Researcher: The target is the heavy-metal-associated domain-containing protein from Oecophyllibacter saccharovorans.

Target sequence: MTQQPTLIFPVTGMVCDHCVASLTKALEQVPDVTQVHVTLKPEEAQVTFNPARTTPDALAKTVTAAIIDTGFGTPGPRN

Starting antibody Fv: VH: EVQLVESGGGLVQPGGSLRLSCAASGFTFSGYLIHWVRQAPGKGLEWVGLIYPEVDPPIYDPKFQDRATISADNSKNTAYLQMNSLRAEDTAVYYCARGLHKYIDYWGQGTLVTVSS VL: DIQMTQSPSSLSASVGDRVTITCRASRDIVDEFNWYQQKPGKAPKVLIYYADSLEEGVPSRFSGSGSGTDYTLTISSLQPEDFATYYCLQLYRSPKTFGQGTKVEIK

The predicted pose of the binder on its target:
Amino acid sequence: MTQQPTLIFPVTGMVCDHCVASLTKALEQVPDVTQVHVTLKPEEAQVTFNPARTTPDALAKTVTAAIIDTGFGTPGPRN
Amino acid sequence: EVQLVESGGGLVQPGGSLRLSCAASGFTFSGYLIHWVRQAPGKGLEWVGLIYPEVDPPIYDPKFQDRATISADNSKNTAYLQMNSLRAEDTAVYYCARGLHKYIDYWGQGTLVTVSS
Amino acid sequence: DIQMTQSPSSLSASVGDRVTITCRASRDIVDEFNWYQQKPGKAPKVLIYYADSLEEGVPSRFSGSGSGTDYTLTISSLQPEDFATYYCLQLYRSPKTFGQGTKVEIK
Repeated sequence: MTQQPTLIFPVTGMVCDHCVASLTKALEQVPDVTQVHVTLKPEEAQVTFNPARTTPDALAKTVTAAIIDTGFGTPGPRN
Repeated sequence: EVQLVESGGGLVQPGGSLRLSCAASGFTFSGYLIHWVRQAPGKGLEWVGLIYPEVDPPIYDPKFQDRATISADNSKNTAYLQMNSLRAEDTAVYYCARGLHKYIDYWGQGTLVTVSS
Repeated sequence: DIQMTQSPSSLSASVGDRVTITCRASRDIVDEFNWYQQKPGKAPKVLIYYADSLEEGVPSRFSGSGSGTDYTLTISSLQPEDFATYYCLQLYRSPKTFGQGTKVEIK
């Protein structure tokens, strides 16, 4: 089985308990995202995606916009 | 003390352009969202868009997207709203406001834009 | 776009009255929702965030309730300084949208 790739987005502004759930729900709705793991320590979002349907660059733009729309900050994916 | 101060409003002819400024103080500018909201005389509040300073790209209400540009200059702690192709219905008080996630707390006093021949 | 339908558009009330203002969202907004007060010539001021959390410094006579699509602002005993226009705002998805406002006037 081929392991799907993951992008890691540093996130800022998650100061509340329901922030993780809110961001998780928002990122799960992004097309071609297959798994989402949002944490406070470290403060980041890990996004797993289907490489047959999108590219890392295209996904990074969409996920960055979704993080900002949820009301948090991100410099984009790490690396 | 958190402050937001809008400027750059005034009288503009139809078809003209205007750049509004939102000068921020009393907080770490790059750590917050800046929203732009307008209010036509005697009317309700209308959201224009937002920016997270230092991070791409701004988000707009689609009705403004092809004639509005939101930007920020972190060295000046200032956000900007550029509006082009102005019409009479763009006459409004324009506010900037500070946000973090699902919360907009501090608003500037607003700057009046009047579009008339 | 998520539409916010606010009602009533205006009301007249006396000091001491209980006032209730409602907002209905066109879809579930998951409590990502604020209430604002605006007095003439002034910028809006946040009263309630996350549907039911009271902003620091706002009097306890203000309260928020509701979930999903239906949200309510209640003023338990109206004071002279509460005569203003009230707006709801959804922040769940862009474009962020306000209700059309409720003007609370002196009877």

Modeller: None of these binders has been made or tested; structures and binding effects alike are predictions.

Researcher: Numbering each chain sequentially, the first round is VL Y92N, in CDR-L3. How does it fare?

Modeller: It comes out behind the start in the prediction, so tyrosine stays. Neither design is placed reliably on the target, so contacts cannot explain the cost of trading a ring for a small amide.

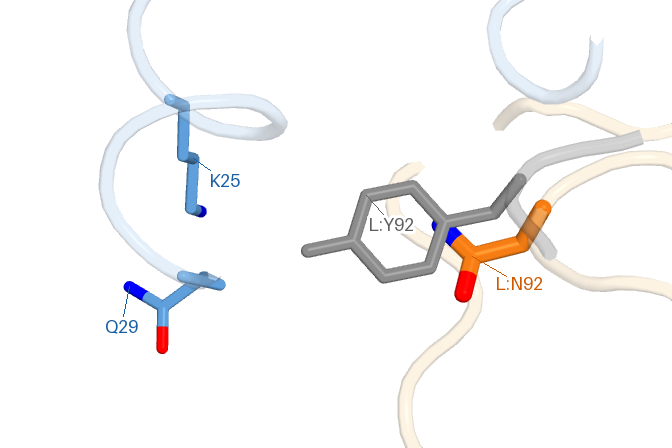
VL Y92N, with the old side chain in gray, the new one in orange, and target K25 and Q29 in blue. Here and below, any dashes link polar atoms that lie close in one sampled model; the discussion ignores those that don't recur across predictions.

Researcher: What about VL S94I, in the same loop?

Modeller: This also falls behind and is dropped. A small hydroxyl side chain becomes a branched hydrophobic one, but with no dependable pose before or after, the cause is unclear.

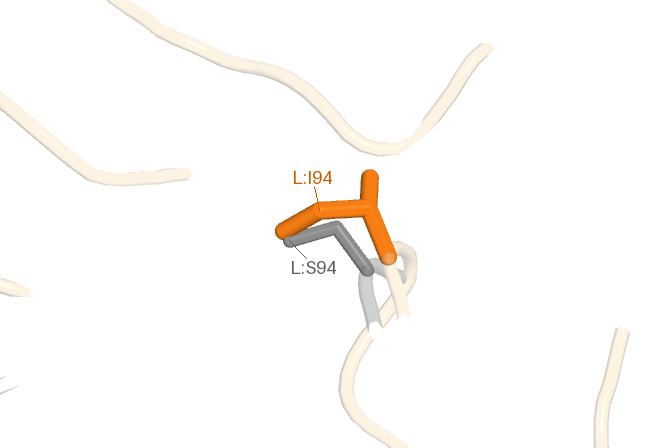
VL S94I, with the old binder laid onto the new pose and no target residue near enough to draw.

Researcher: And VH L50F, in CDR-H2?

Modeller: The prediction puts it ahead, making it the best design so far. Where the leucine version has no settled placement, the phenylalanine rests against target D69 and G71. Glycine leaves its backbone accessible, which may suit a flat ring.

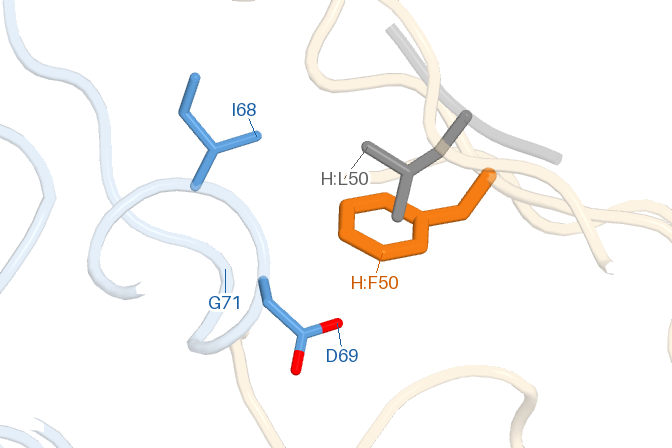
VH L50F beside target I68, D69 and G71.

Researcher: Building on that, what does VH H101L do in CDR-H3?

Modeller: It lands far behind, and histidine stays. The histidine lies against target C16 and F72, whereas with leucine the binding pose becomes uncertain. Its ring shape or polar nitrogens probably supply something that leucine cannot.

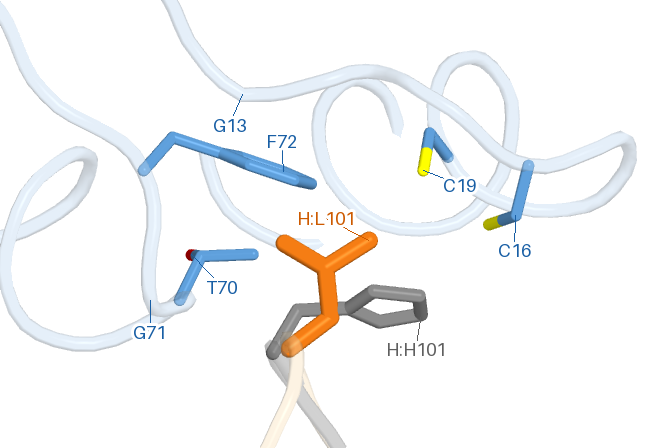
VH H101L laid onto the earlier pose, with target G13, C16, C19, T70, G71 and F72.

Researcher: How does VH Y52E, in CDR-H2, compare?

Modeller: It comes out far behind and is not kept. Tyrosine sits against the target loop at F72 and G73, and glutamate leaves no reliable pose. A flexible, charged side chain seems a poor substitute for a ring beside phenylalanine and bare backbone.

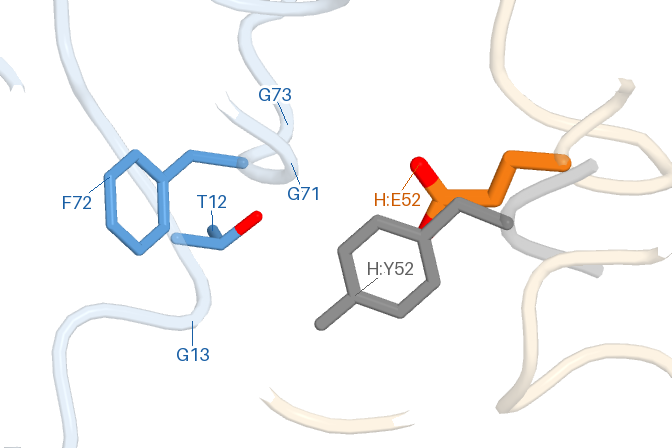
VH Y52E with target T12, G13, G71, F72 and G73.

Researcher: What happens with VL V30F, in CDR-L1?

Modeller: This one moves ahead in the prediction and is carried forward. Both side chains contact target K25, on a helix. The larger ring may cover more of the lysine's hydrocarbon stem.

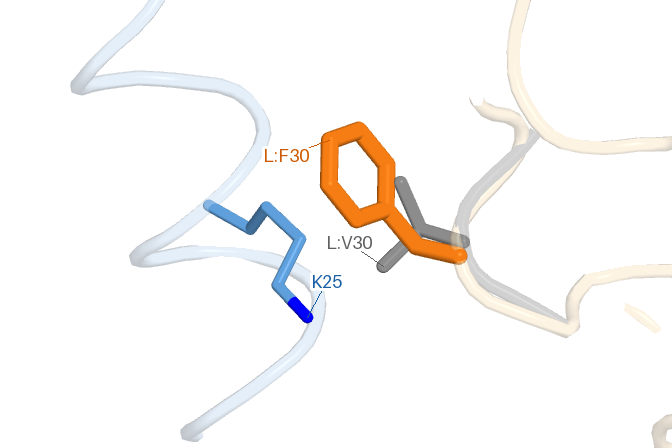
VL V30F beside target K25.

Researcher: The next round is VH G99Y, in CDR-H3.

Modeller: It trails the best design so far by a wide margin and is set aside. Glycine has no consistent target contact, and with tyrosine the complex cannot be placed confidently. The added bulk may be hard to accommodate in this particular sequence.

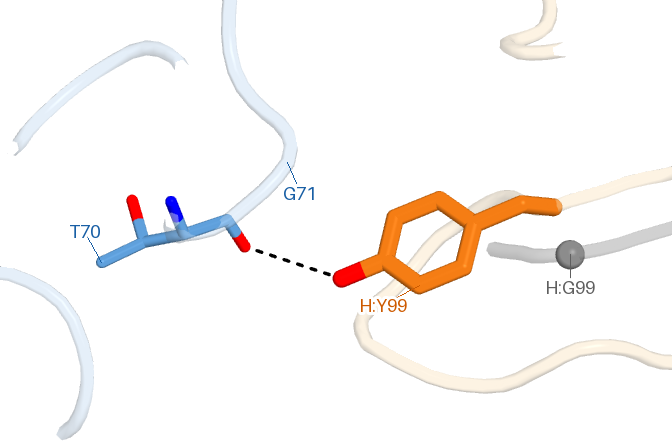
VH G99Y near target T70 and G71.

Researcher: And VH Y52E again, now with VL F30 present?

Modeller: Again it falls far behind, so tyrosine remains. The ring's contact with target F72 and G73 gives way to an uncertain pose, strengthening the inference that this patch suits an aromatic better than an acid.

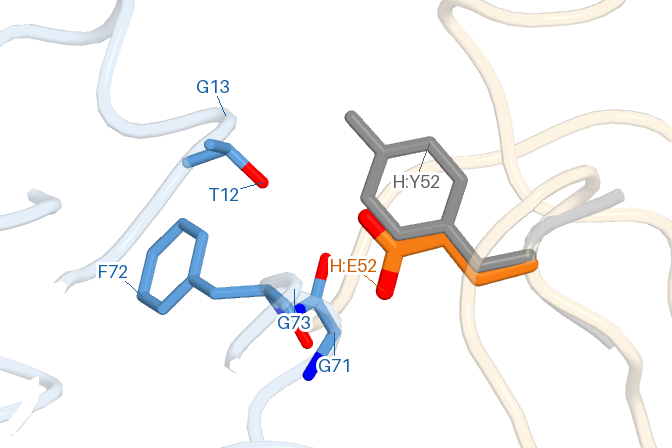
VH Y52E laid onto the earlier pose, with target T12, G13, G71, F72 and G73.

Researcher: What about VL R93K, in CDR-L3?

Modeller: The prediction is about level, so the best design so far keeps arginine. Arginine grazes target Q29 and D69, and lysine only D69. Both are positive and peripheral, which may be why the swap matters little.

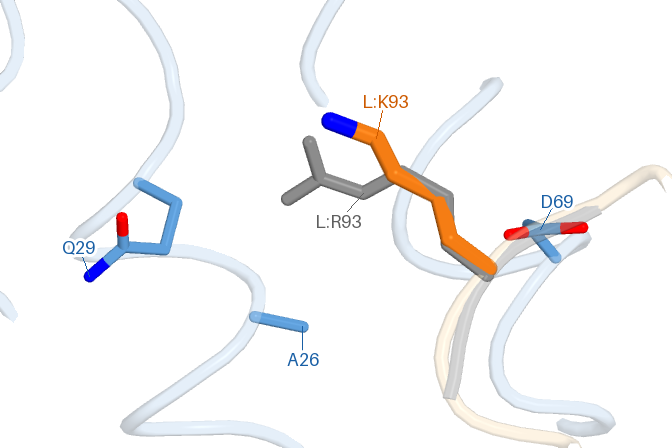
VL R93K with target A26, Q29 and D69.

Researcher: How do VH L33I in CDR-H1, VH D56F in CDR-H2 and VL Y50R in CDR-L2 do together?

Modeller: They come out far behind, and none is kept. Beforehand, VH L33 meets target G71, VH D56 meets target I68, and VL Y50 meets target H18. Afterwards there is no trustworthy pose. Branching, bulk and charge change at once, so no single edit can be blamed.

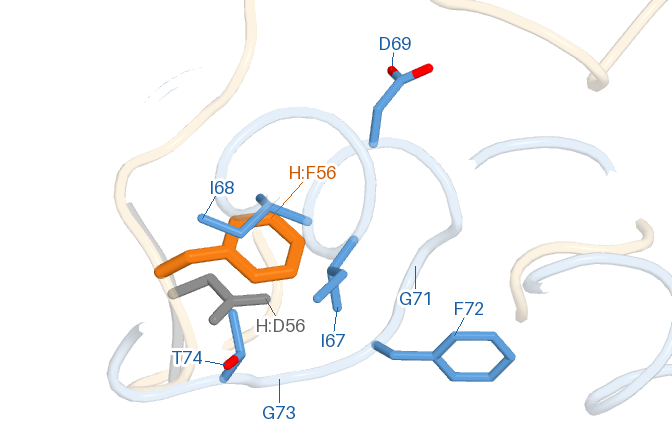
VH D56F laid onto the earlier pose, with target I67 to D69 and G71 to T74.

Researcher: And VH F50M with VL Y50M and VL Y92R?

Modeller: That combination is also far behind and is discarded. The original rings contact target D69 and G71 from VH 50 and target H18 from VL 50, while VL Y92 brushes target K25, A26, Q29 and D69. The variant has no clear placement. Losing flat surfaces to flexible chains may be responsible, but the effects cannot be separated.

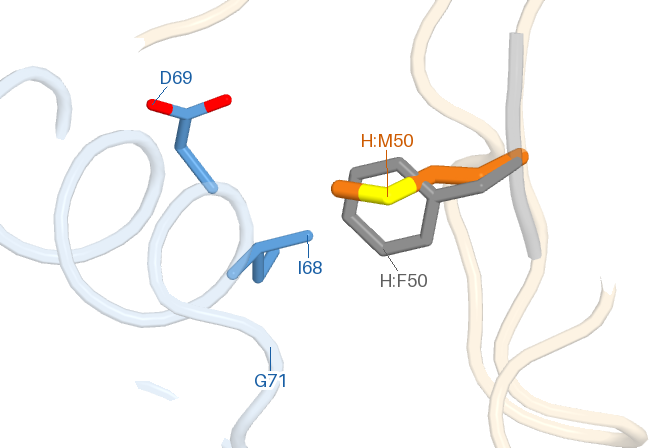
VH F50M laid onto the earlier pose, with target I68, D69 and G71.

Researcher: What does VH I59K do, in CDR-H2?

Modeller: It drops far behind in the prediction, so isoleucine stays. Isoleucine nestles against target I68, while lysine leaves the pose in doubt. Putting a charge into that hydrophobic pairing is probably costly.

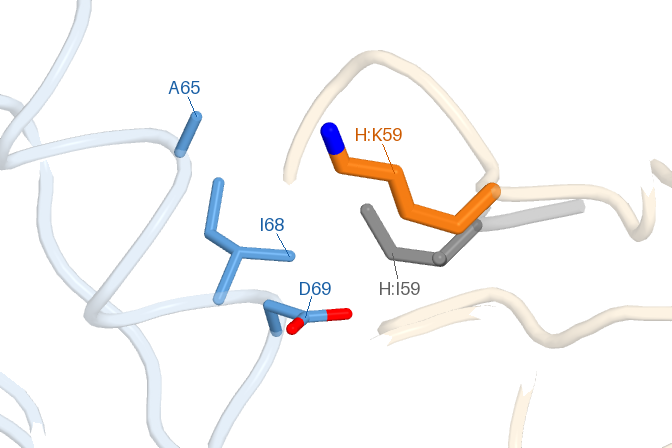
VH I59K with target A65, I68 and D69.

Researcher: Suppose VH F50Y, VH D56T and VL Y92K come together.

Modeller: The result is far behind, and all are dropped. VH F50 against target D69 and G71, VH D56 against target I68, and the light contacts of VL Y92 give way to an unresolved pose. The added hydroxyl, the lost acid or the new positive charge could each contribute.

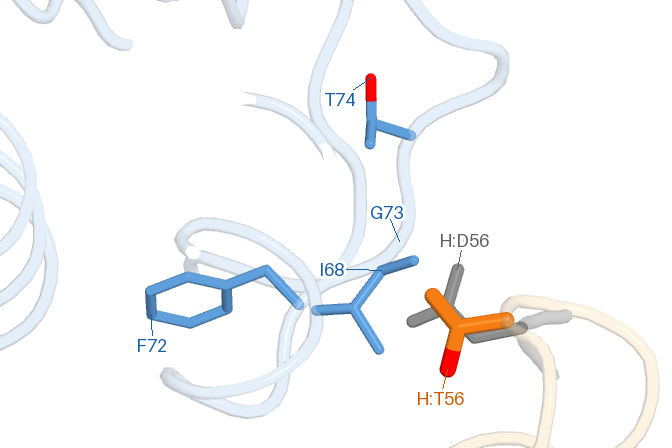
VH D56T laid onto the earlier pose, with target I68, F72, G73 and T74.

Researcher: How about VL E32T, in CDR-L1?

Modeller: The prediction places it far behind, and glutamate is retained. Glutamate hydrogen-bonds to target S22, whereas the threonine variant has no dependable pose. Threonine may be too short to reach, and it also removes the charge.

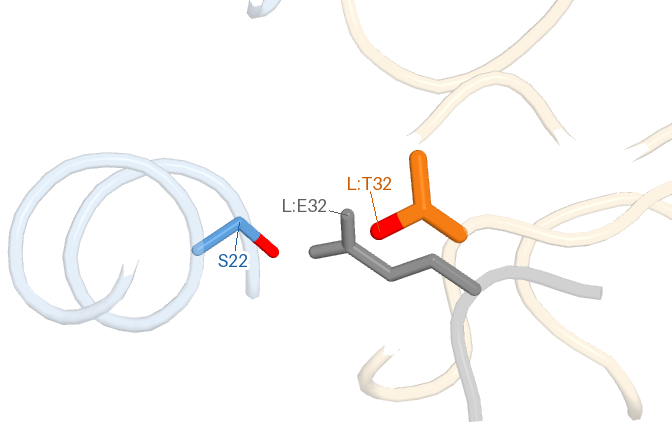
VL E32T beside target S22.

Researcher: What about VH G99Y, VL Y92F and VL R93K together, across both CDR3 loops?

Modeller: They come out ahead, and all enter the best design so far. VL F92 settles against target K25, A26 and Q29, which tyrosine only skims, and gives up the faint contact with target D69. VH Y99 lightly meets target T70, where glycine has no steady partner, and VL K93 grazes target D69 but not Q29.

Neighbouring contacts shift too. VH H101 loses contact with target F72 and its hydrogen bonds to target S22 and the T70 backbone, and now lies against target V15. VH K102 gains contact with target H18 and S22.

Removing the VL 92 hydroxyl may let that ring sit closer, but no variant isolates it. Since VH G99Y alone is far behind and VL R93K alone is level, an edit's effect appears to depend on its company.

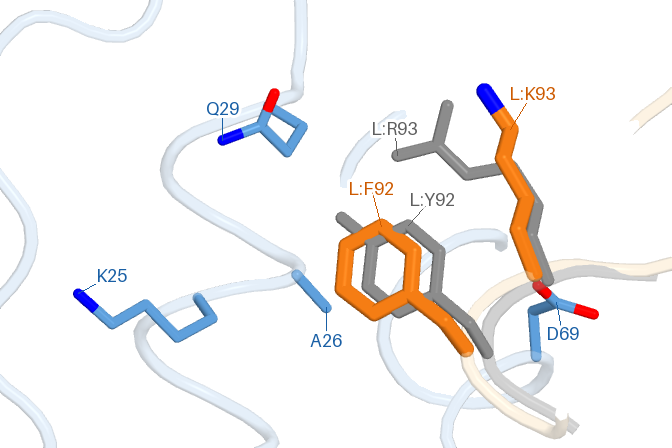
VL Y92F and VL R93K with target K25, A26, Q29 and D69.

Researcher: From there, what does VH H101F do?

Modeller: It comes out behind, so histidine stays. Phenylalanine keeps the contact with target V15 and adds C16, while VH Y99 gains a hydrogen bond to the target T70 backbone. Those gains do not explain the setback. With leucine also behind, histidine's polarity or particular shape may matter.

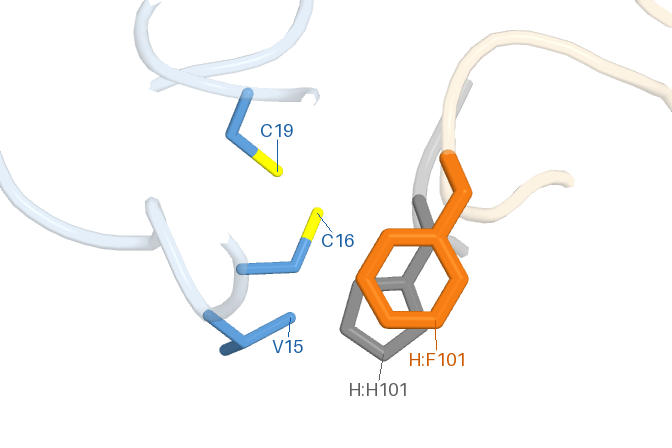
VH H101F with target V15, C16 and C19.

Researcher: Which design is best overall?

Modeller: The one carrying VH L50F and G99Y with VL V30F, Y92F and R93K. It is far ahead of the start in the prediction, with moderate confidence in its modelled interface.

Its sequence: VH: EVQLVESGGGLVQPGGSLRLSCAASGFTFSGYLIHWVRQAPGKGLEWVGFIYPEVDPPIYDPKFQDRATISADNSKNTAYLQMNSLRAEDTAVYYCARYLHKYIDYWGQGTLVTVSS VL: DIQMTQSPSSLSASVGDRVTITCRASRDIFDEFNWYQQKPGKAPKVLIYYADSLEEGVPSRFSGSGSGTDYTLTISSLQPEDFATYYCLQLFKSPKTFGQGTKVEIK

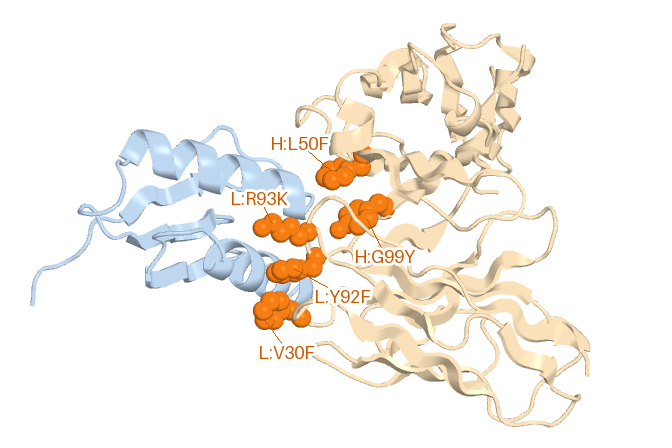
The whole final complex, with the target in pale blue, the binder in pale orange, and side chains that differ from the start as orange spheres.

Researcher: What does this target want from a binder?

Modeller: The predictions favor aromatic and hydrophobic side chains along target I68 to F72: VH F50 against D69, VH Y52 against G71 and F72, and VH I59 against I68. VH L33 and VH D56 also line this stretch, though neither is varied alone. On the helix bearing target K25 and Q29, they favor phenylalanine at VL 30 and, with its companion edits, at VL 92.

Polar groups complete the modelled interface. VL E32 hydrogen-bonds to target H18 and S22, with VL Y50 against H18. VL R27 bonds to target Q29, and VH K102 to the target T70 backbone. Target D69 takes hydrogen bonds from VL S94 and a salt bridge from VL K96.

The predictions argue against an acid at VH 52, lysine at VH 59, shortening VL E32 to threonine, and leucine or phenylalanine in place of VH H101. Asparagine at VL 92 and isoleucine at VL 94 are disfavored in the starting design, and tyrosine at VH 99 is favored only as part of its combination.